The target was a type II toxin-antitoxin system HicA family toxin from Candidatus Puniceispirillum marinum.

Target sequence: MPARELFRMASSKRTLKVREVIAALEKHGFTQEPAKGSHRKFKKAGHPGHVIVSGKSGSDVIQQTLKSMIAQSGLPDACLYGECDC

Starting minibinder sequence: SLASLSKAEKKALLLEIHSNMNEAAYDIFDDIARELRGGGGEDEDEDPPPAVQPLMNITLKPMNDFYDANLAAIEAQ

All structures and effects described here came from computation, and none was measured in an experiment.

## Mutant 1: Y26N, N57Q, K61Q

With Y26N, N57Q and K61Q together, predicted binding was essentially unchanged, and the starting design remained the current lead. In the binder's first helix, Tyr26 had rested against the target's His39, Ile52 and Ser54; the smaller Asn lost only Ser54. In the second helix, Gln57 reached further than Asn, contacting the target's Ile62 and hydrogen bonding to the Gln64 backbone, while Gln61 touched Gln64 as Lys had. A loss and a gain may have cancelled.

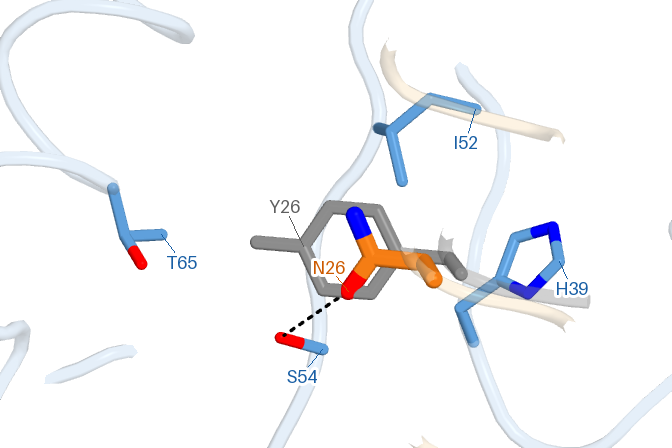
Y26N is shown near the target's His39, Ile52 and Ser54, with the old side chain gray, the new one orange and target residues blue. Only one of the repeated predictions is pictured each time, with dashes for its possible hydrogen bonds; a bond that most other predictions lack is treated as absent in the text.

## Mutant 2: Y67D

Y67D gave a much poorer predicted binder and was dropped. Tyr67, in the binder's second helix, had covered Ala71 on a target helix, and with Asp the complex could not be modelled reliably. A short, charged side chain was probably a poor substitute for a ring over this nonpolar spot.

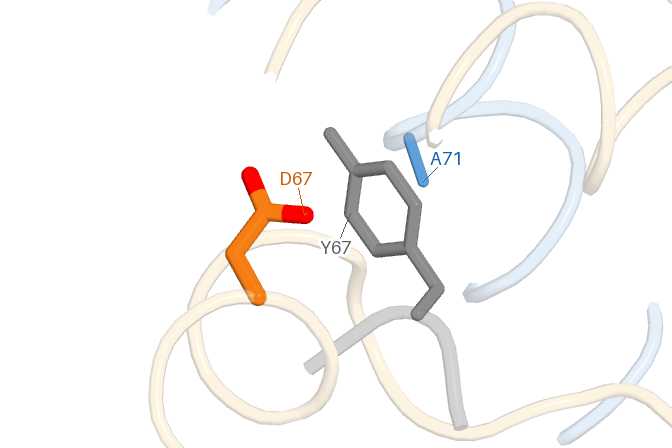
Y67D is laid onto the earlier design's pose beside the target's Ala71.

## Mutant 3: D30T

D30T reduced predicted binding. Asp30, in the binder's first helix, had lain against Gly37 in a target loop and hydrogen bonded to Ser38 and His39. Thr only grazed Ser38, and although the binder's Glu23 and Asp27 picked up hydrogen bonds to His39, these did not compensate. The carboxylate seemed better suited to the loop's hydrogen-bond donors, and Asp was kept.

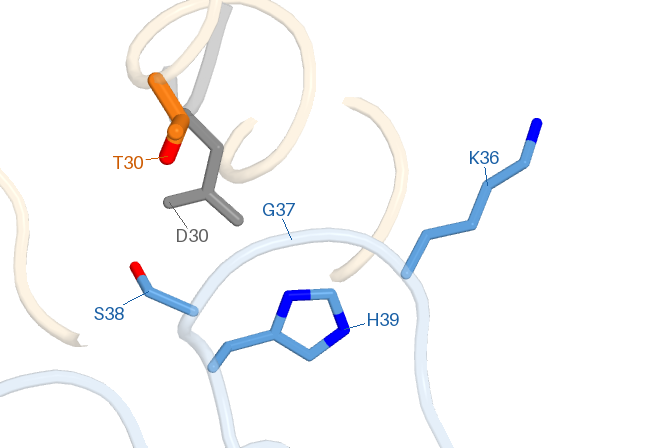
D30T is shown with the target's Lys36, Gly37, Ser38 and His39.

## Mutant 4: E16Y, D30L, D45H

The combination of E16Y, D30L and D45H ranked far lower and was discarded. No dependable binding arrangement emerged. In the current lead, Glu16 met the target's Pro48 and Gly49, Asp30 bonded to Ser38 and His39, and Asp45, in the binder's loop, formed a salt bridge with Arg40. Leu cannot make side-chain hydrogen bonds and His lacks a negative charge, but the blame could not be assigned to any one mutation.

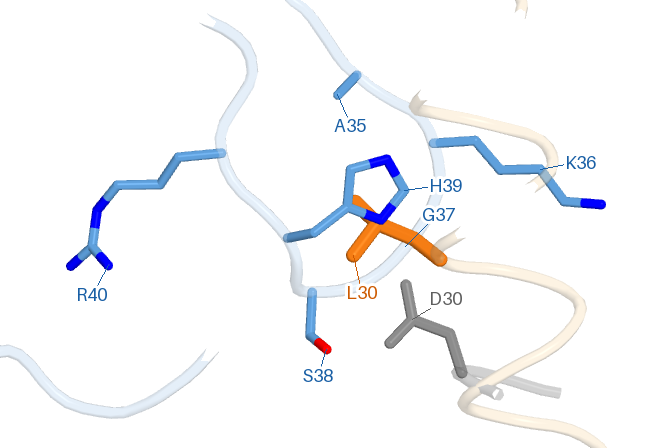
D30L is laid onto the earlier design's pose beside target residues Ala35 to Arg40.

## Mutant 5: Y26F, E42Q, E46D

Y26F, E42Q and E46D left predicted binding about the same, so the current lead stood. Phe26 retained the tyrosine's contacts with the target's His39, Ile52 and Ser54, suggesting that the hydroxyl was dispensable. Positions 42 and 46, in the binder's loop, had only fleeting target contacts before and fewer afterwards.

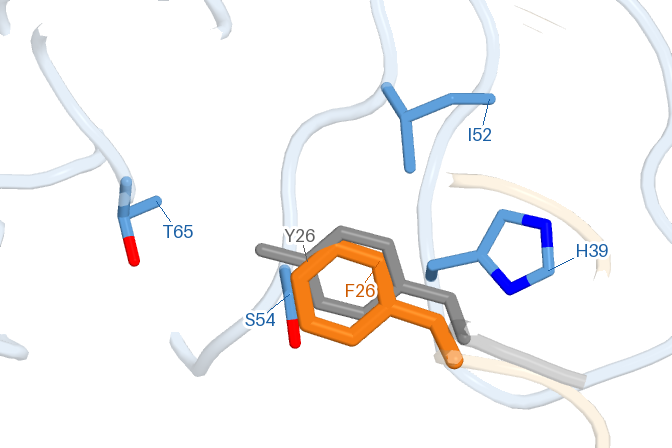
Y26F is shown with the target's His39, Ile52, Ser54 and Thr65.

## Mutant 6: E23R, D27I, K61R

The mutant carrying E23R, D27I and K61R was expected to be a far weaker binder and was set aside. Its placement on the target was uncertain. The binder's Glu23 had formed a salt bridge with the target's Lys41, Asp27 had lain against Lys36, and Lys61 against Gln64. Removing acids near lysines and putting an Arg opposite Lys41 plausibly spoiled the charge match, though no mutation was tested alone.

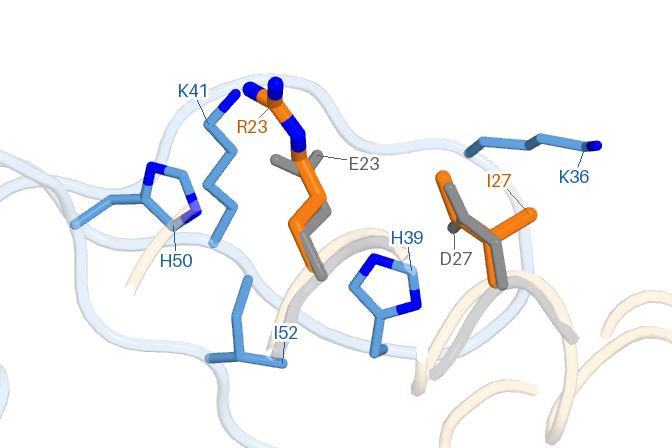
E23R and D27I are laid onto the earlier design's pose near the target's Lys36, His39, Lys41, His50 and Ile52.

## Mutant 7: Y26K

Y26K was expected to hurt binding badly and was not kept. The binder's Tyr26 had covered the target's His39, Ile52 and Ser54, whereas the Lys version yielded no trustworthy complex. Since Asn and Phe had been tolerated in combinations, the likelier problem was a positive charge beside nonpolar Ile52, on a target face already rich in lysines.

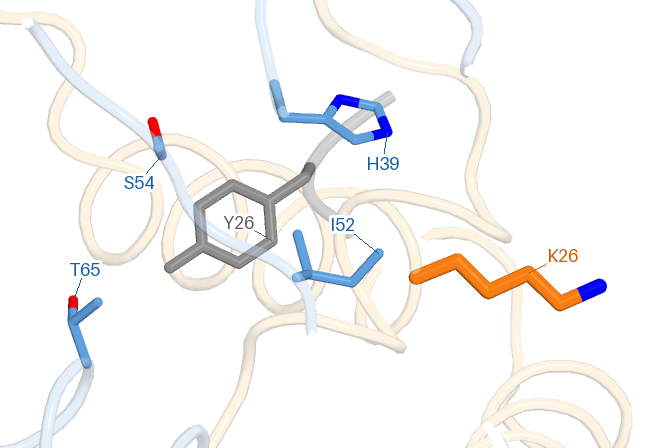
Y26K is laid onto the earlier design's pose near the target's His39, Ile52 and Ser54.

## Mutant 8: E16D

E16D improved predicted binding, and this mutant became the current lead. Glu16, in the binder's first helix, had touched the target's Pro48 and hydrogen bonded to the Gly49 backbone, yet the shorter Asp made no lasting contact. Nearby, the binder's Ser19 moved from Gly49 and His50 toward Ile52, and Glu23 gained a hydrogen bond to His39. Shortening the side chain may have let the helix settle more favorably.

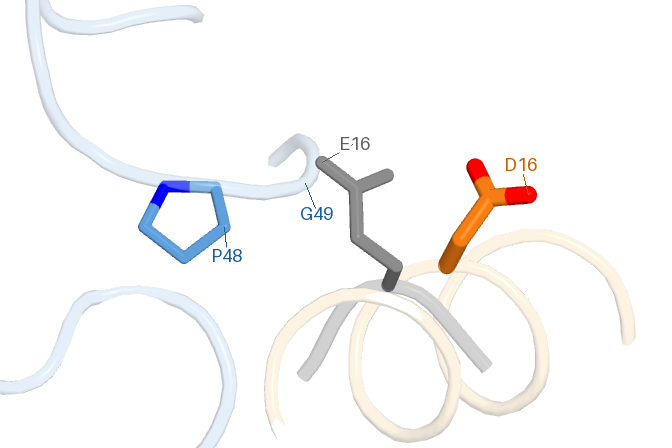
E16D is shown beside the target's Pro48 and Gly49.

## Mutant 9: E46D, N57Q, K61S

Adding E46D, N57Q and K61S produced a better predicted binder, and all three were carried forward. Gln57 kept the hydrogen bond that Asn now made to the target's Gln64 backbone and added contact with Ile62. Ser61 still touched Gln64, while Asp46 lost a backbone hydrogen bond to the target's Ser59. Extra reach at 57 or removal of the charge at 61 could have helped, but neither was isolated, and N57Q and E46D had each appeared in an earlier neutral combination.

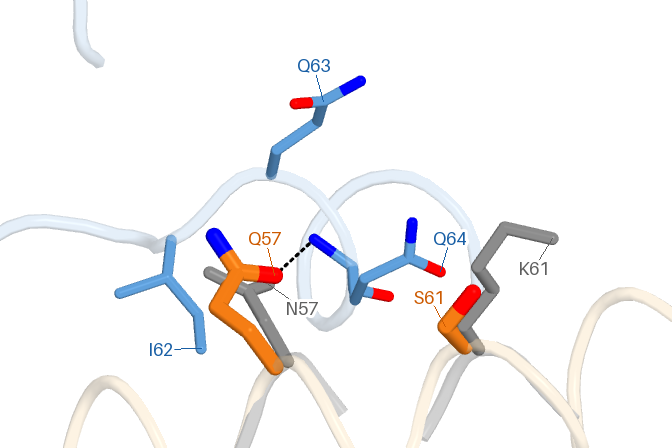
N57Q and K61S are shown with the target's Ile62, Gln63 and Gln64.

## Mutant 10: E44Q

Predicted binding was unchanged by E44Q, which was not adopted. Glu44, in the binder's loop, had leaned on the target's Lys56, and Gln merely brushed it. Having an acid next to that lysine apparently contributed little from this position.

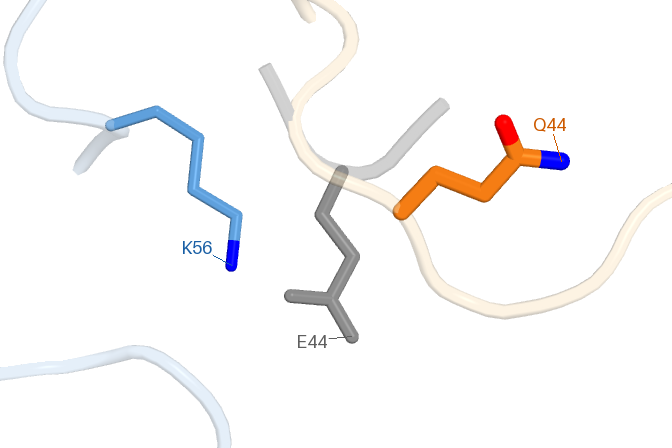
E44Q is shown beside the target's Lys56.

## Mutant 11: D65G

D65G sharply reduced predicted binding and was rejected. Neither Asp nor Gly at this binder position made a lasting target contact, and modest shifts along the first helix did not explain the loss. Glycine tends to destabilize helices, so it may have unsettled the stretch that presented Asn64, Tyr67 and Asp68 to the target.

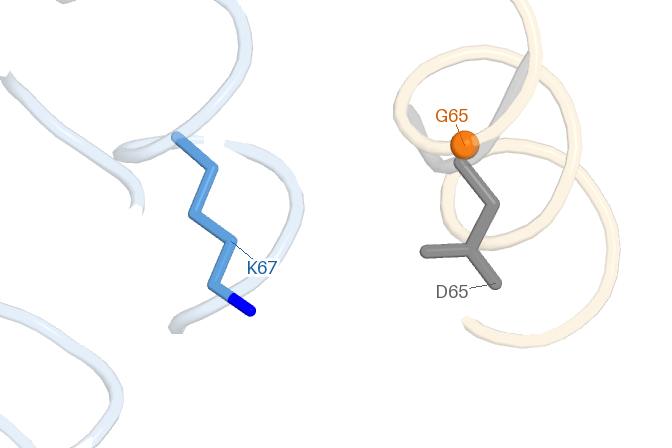
D65G is shown with the target's Lys67.

## Mutant 12: N22L

N22L ranked lower than the current lead and went no further. Asn22, in the binder's first helix, had hydrogen bonded to the target's Gln72. Leu lay against Ser68 and Gln72 but could not make that bond, and the binder's His18 lost its contact with Gln72. Although Ser19 gained a bond to Gln72, this polar patch seemed to prefer an amide at 22 to a hydrocarbon.

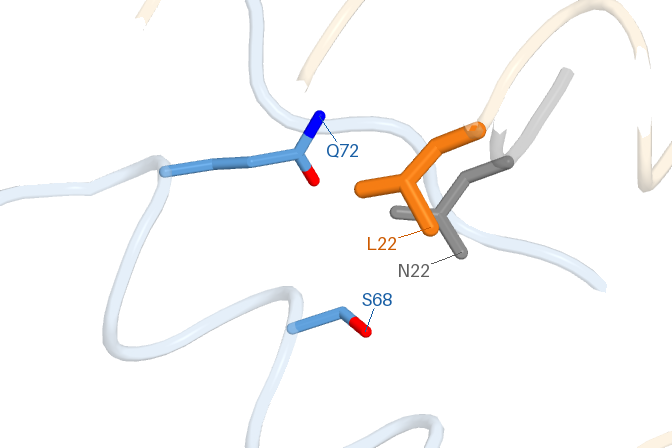
N22L is shown with the target's Ser68 and Gln72.

## Mutant 13: D47N

D47N was expected to help binding and was taken into the current lead. Asp47, in the binder's loop, had hydrogen bonded to the target's Ser59. Asn nestled against Ser59 and Asp60, bonding to both the backbone and side chain of Asp60, and the binder's Gln53 gained contact with Ile62. The amide probably removed repulsion between the aspartates while supplying a hydrogen-bond donor.

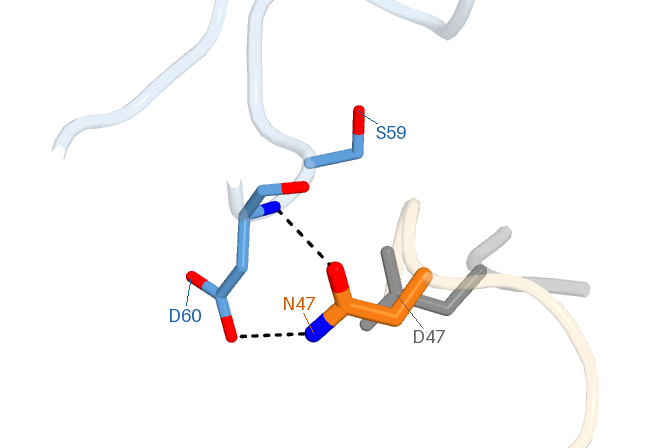
D47N is shown with the target's Ser59 and Asp60.

## Mutant 14: Y26H

Y26H made a poorer predicted binder, so Tyr stayed. In the current lead, Tyr26 touched the target's Ile52 and Ser54, but His reached only Ser54, and the binder's Ser19 also lost Ile52. The tolerated Asn and Phe had both kept contact with Ile52, suggesting that covering this strand residue mattered more than simply having a ring.

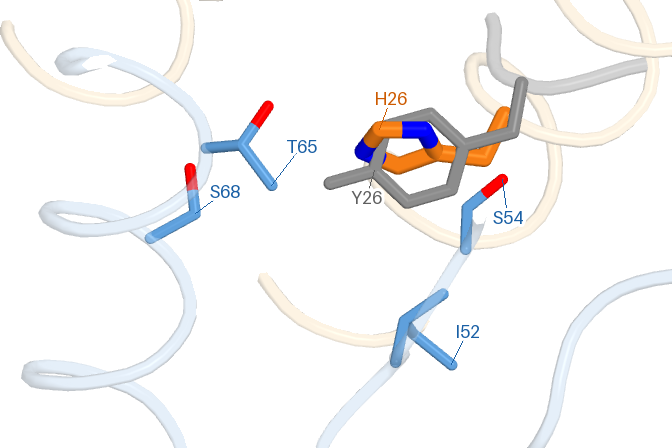
Y26H is shown with the target's Ile52, Ser54, Thr65 and Ser68.

## Mutant 15: E42Q

E42Q on its own ranked level with the current lead and was not retained. The binder's Glu42 had only skimmed the target's Lys56, and Gln made no persistent contact. As in mutant 5, the charge at this loop position appeared unimportant.

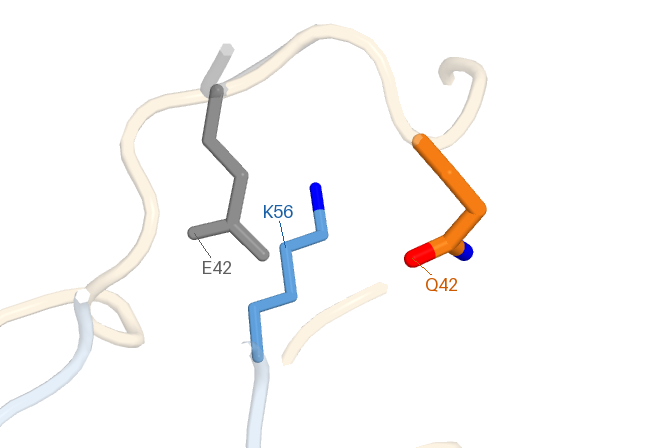
E42Q is shown near the target's Lys56, with the old binder laid onto the new pose.

## Mutant 16: E23Q

With E23Q, predicted binding held steady, and Glu was kept. Gln23 preserved the hydrogen bond to the target's His39 and the contact with Ile52, but no longer touched Lys41. The starting design's salt bridge to Lys41 was already absent from the current lead, which may explain why a neutral side chain of similar shape served equally well.

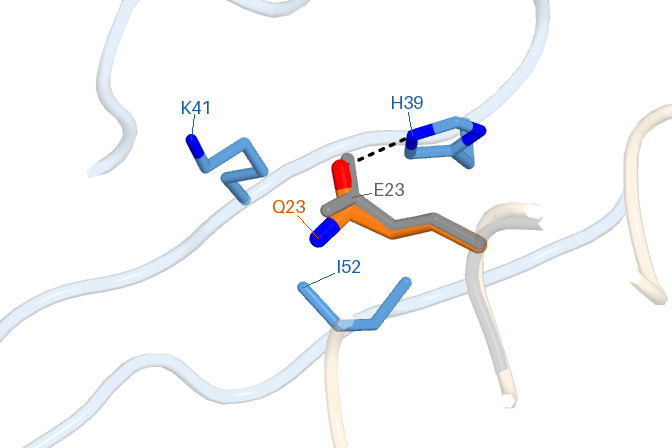
E23Q is shown with the target's His39, Lys41 and Ile52.

## Mutant 17: N64D, Y67L, D68Y

Together, N64D, Y67L and D68Y were expected to weaken binding greatly, and none was kept. All sat in the binder's second helix. Asp64 still bonded to the target's Gln64 and Ser68 but lost the bond to the Gln64 backbone, which may have needed the Asn amide as a donor. Leu67 scarcely reached Ala71, and Tyr68 touched Ala71 in place of Asp68's salt bridge to the target's Lys67. The binder's Gln57 and Ser61 also lost contacts, so the damage was too widespread to trace to one mutation.

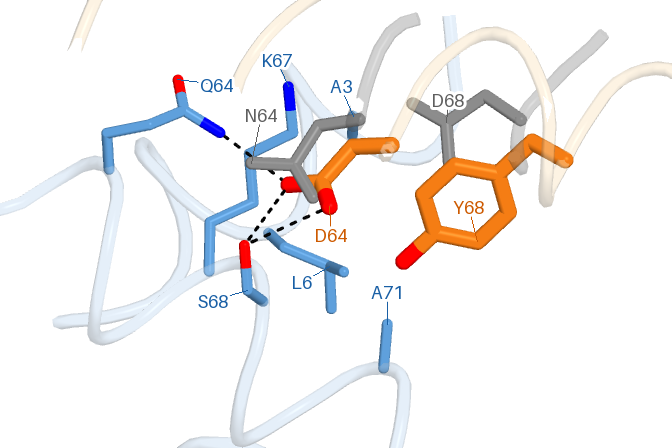
N64D and D68Y are shown near the target's Gln64, Lys67, Ser68 and Ala71.

## Mutant 18: L15Y, E42D, N47D

L15Y, E42D and N47D yielded a much poorer predicted binder and were discarded. Tyr15 met the target's Pro48 as Leu had, and Asp42 stayed clear of the target. Restoring Asp47 gave up the hydrogen bonds to the target's Asp60, leaving a bond to Ser59. This reversal of mutant 13 probably contributed, although the other mutations may have added to the loss.

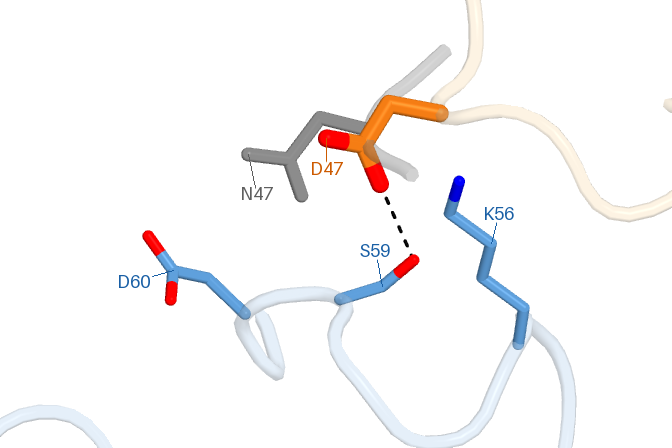
N47D is shown with the target's Lys56, Ser59 and Asp60.

## The resulting design

The best design was mutant 13, which carried E16D, E46D, D47N, N57Q and K61S. It ranked far higher than the starting design, and its interface was predicted with confidence.

Final sequence: SLASLSKAEKKALLLDIHSNMNEAAYDIFDDIARELRGGGGEDEDDNPPPAVQPLMQITLSPMNDFYDANLAAIEAQ

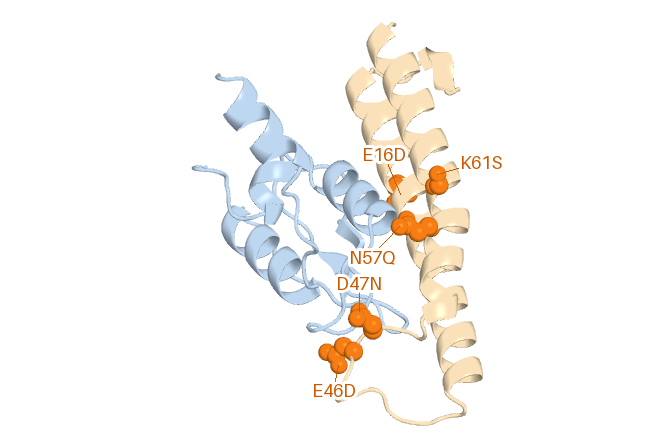
The whole final complex is shown with the target pale blue, the binder pale orange and side chains that differ from the start as orange spheres.

## What the predictions favored

Along the binder's first helix, the predictions favored hydrogen-bonding side chains facing polar target groups: Asn22 for Gln72, Glu or Gln at 23 for His39, and Asp30 for Ser38. Position 26 suited an uncharged residue that maintained contact with the target's Ile52, such as Tyr or Phe, and the shorter Asp was preferred to Glu at 16. In the binder's loop, Asn47 suited the target's Asp60, while the acids at 42 and 44 were dispensable.

In the second helix, the favored design placed Gln57 against the target's Ile62 and Gln64, Ser61 beside Gln64, Asn64 within bonding reach of Gln64 and Ser68, Tyr67 over Ala71, and Asp68 opposite Lys67. Of these, only Tyr67 was tested alone.

The predictions argued against Leu at 22, Lys or His at 26, Thr at 30, and Asp at 47 or 67, and less directly against Arg at 23. They also disfavored Gly at 65, where a residue with no lasting target contact may still have supported the helix that carried the interface.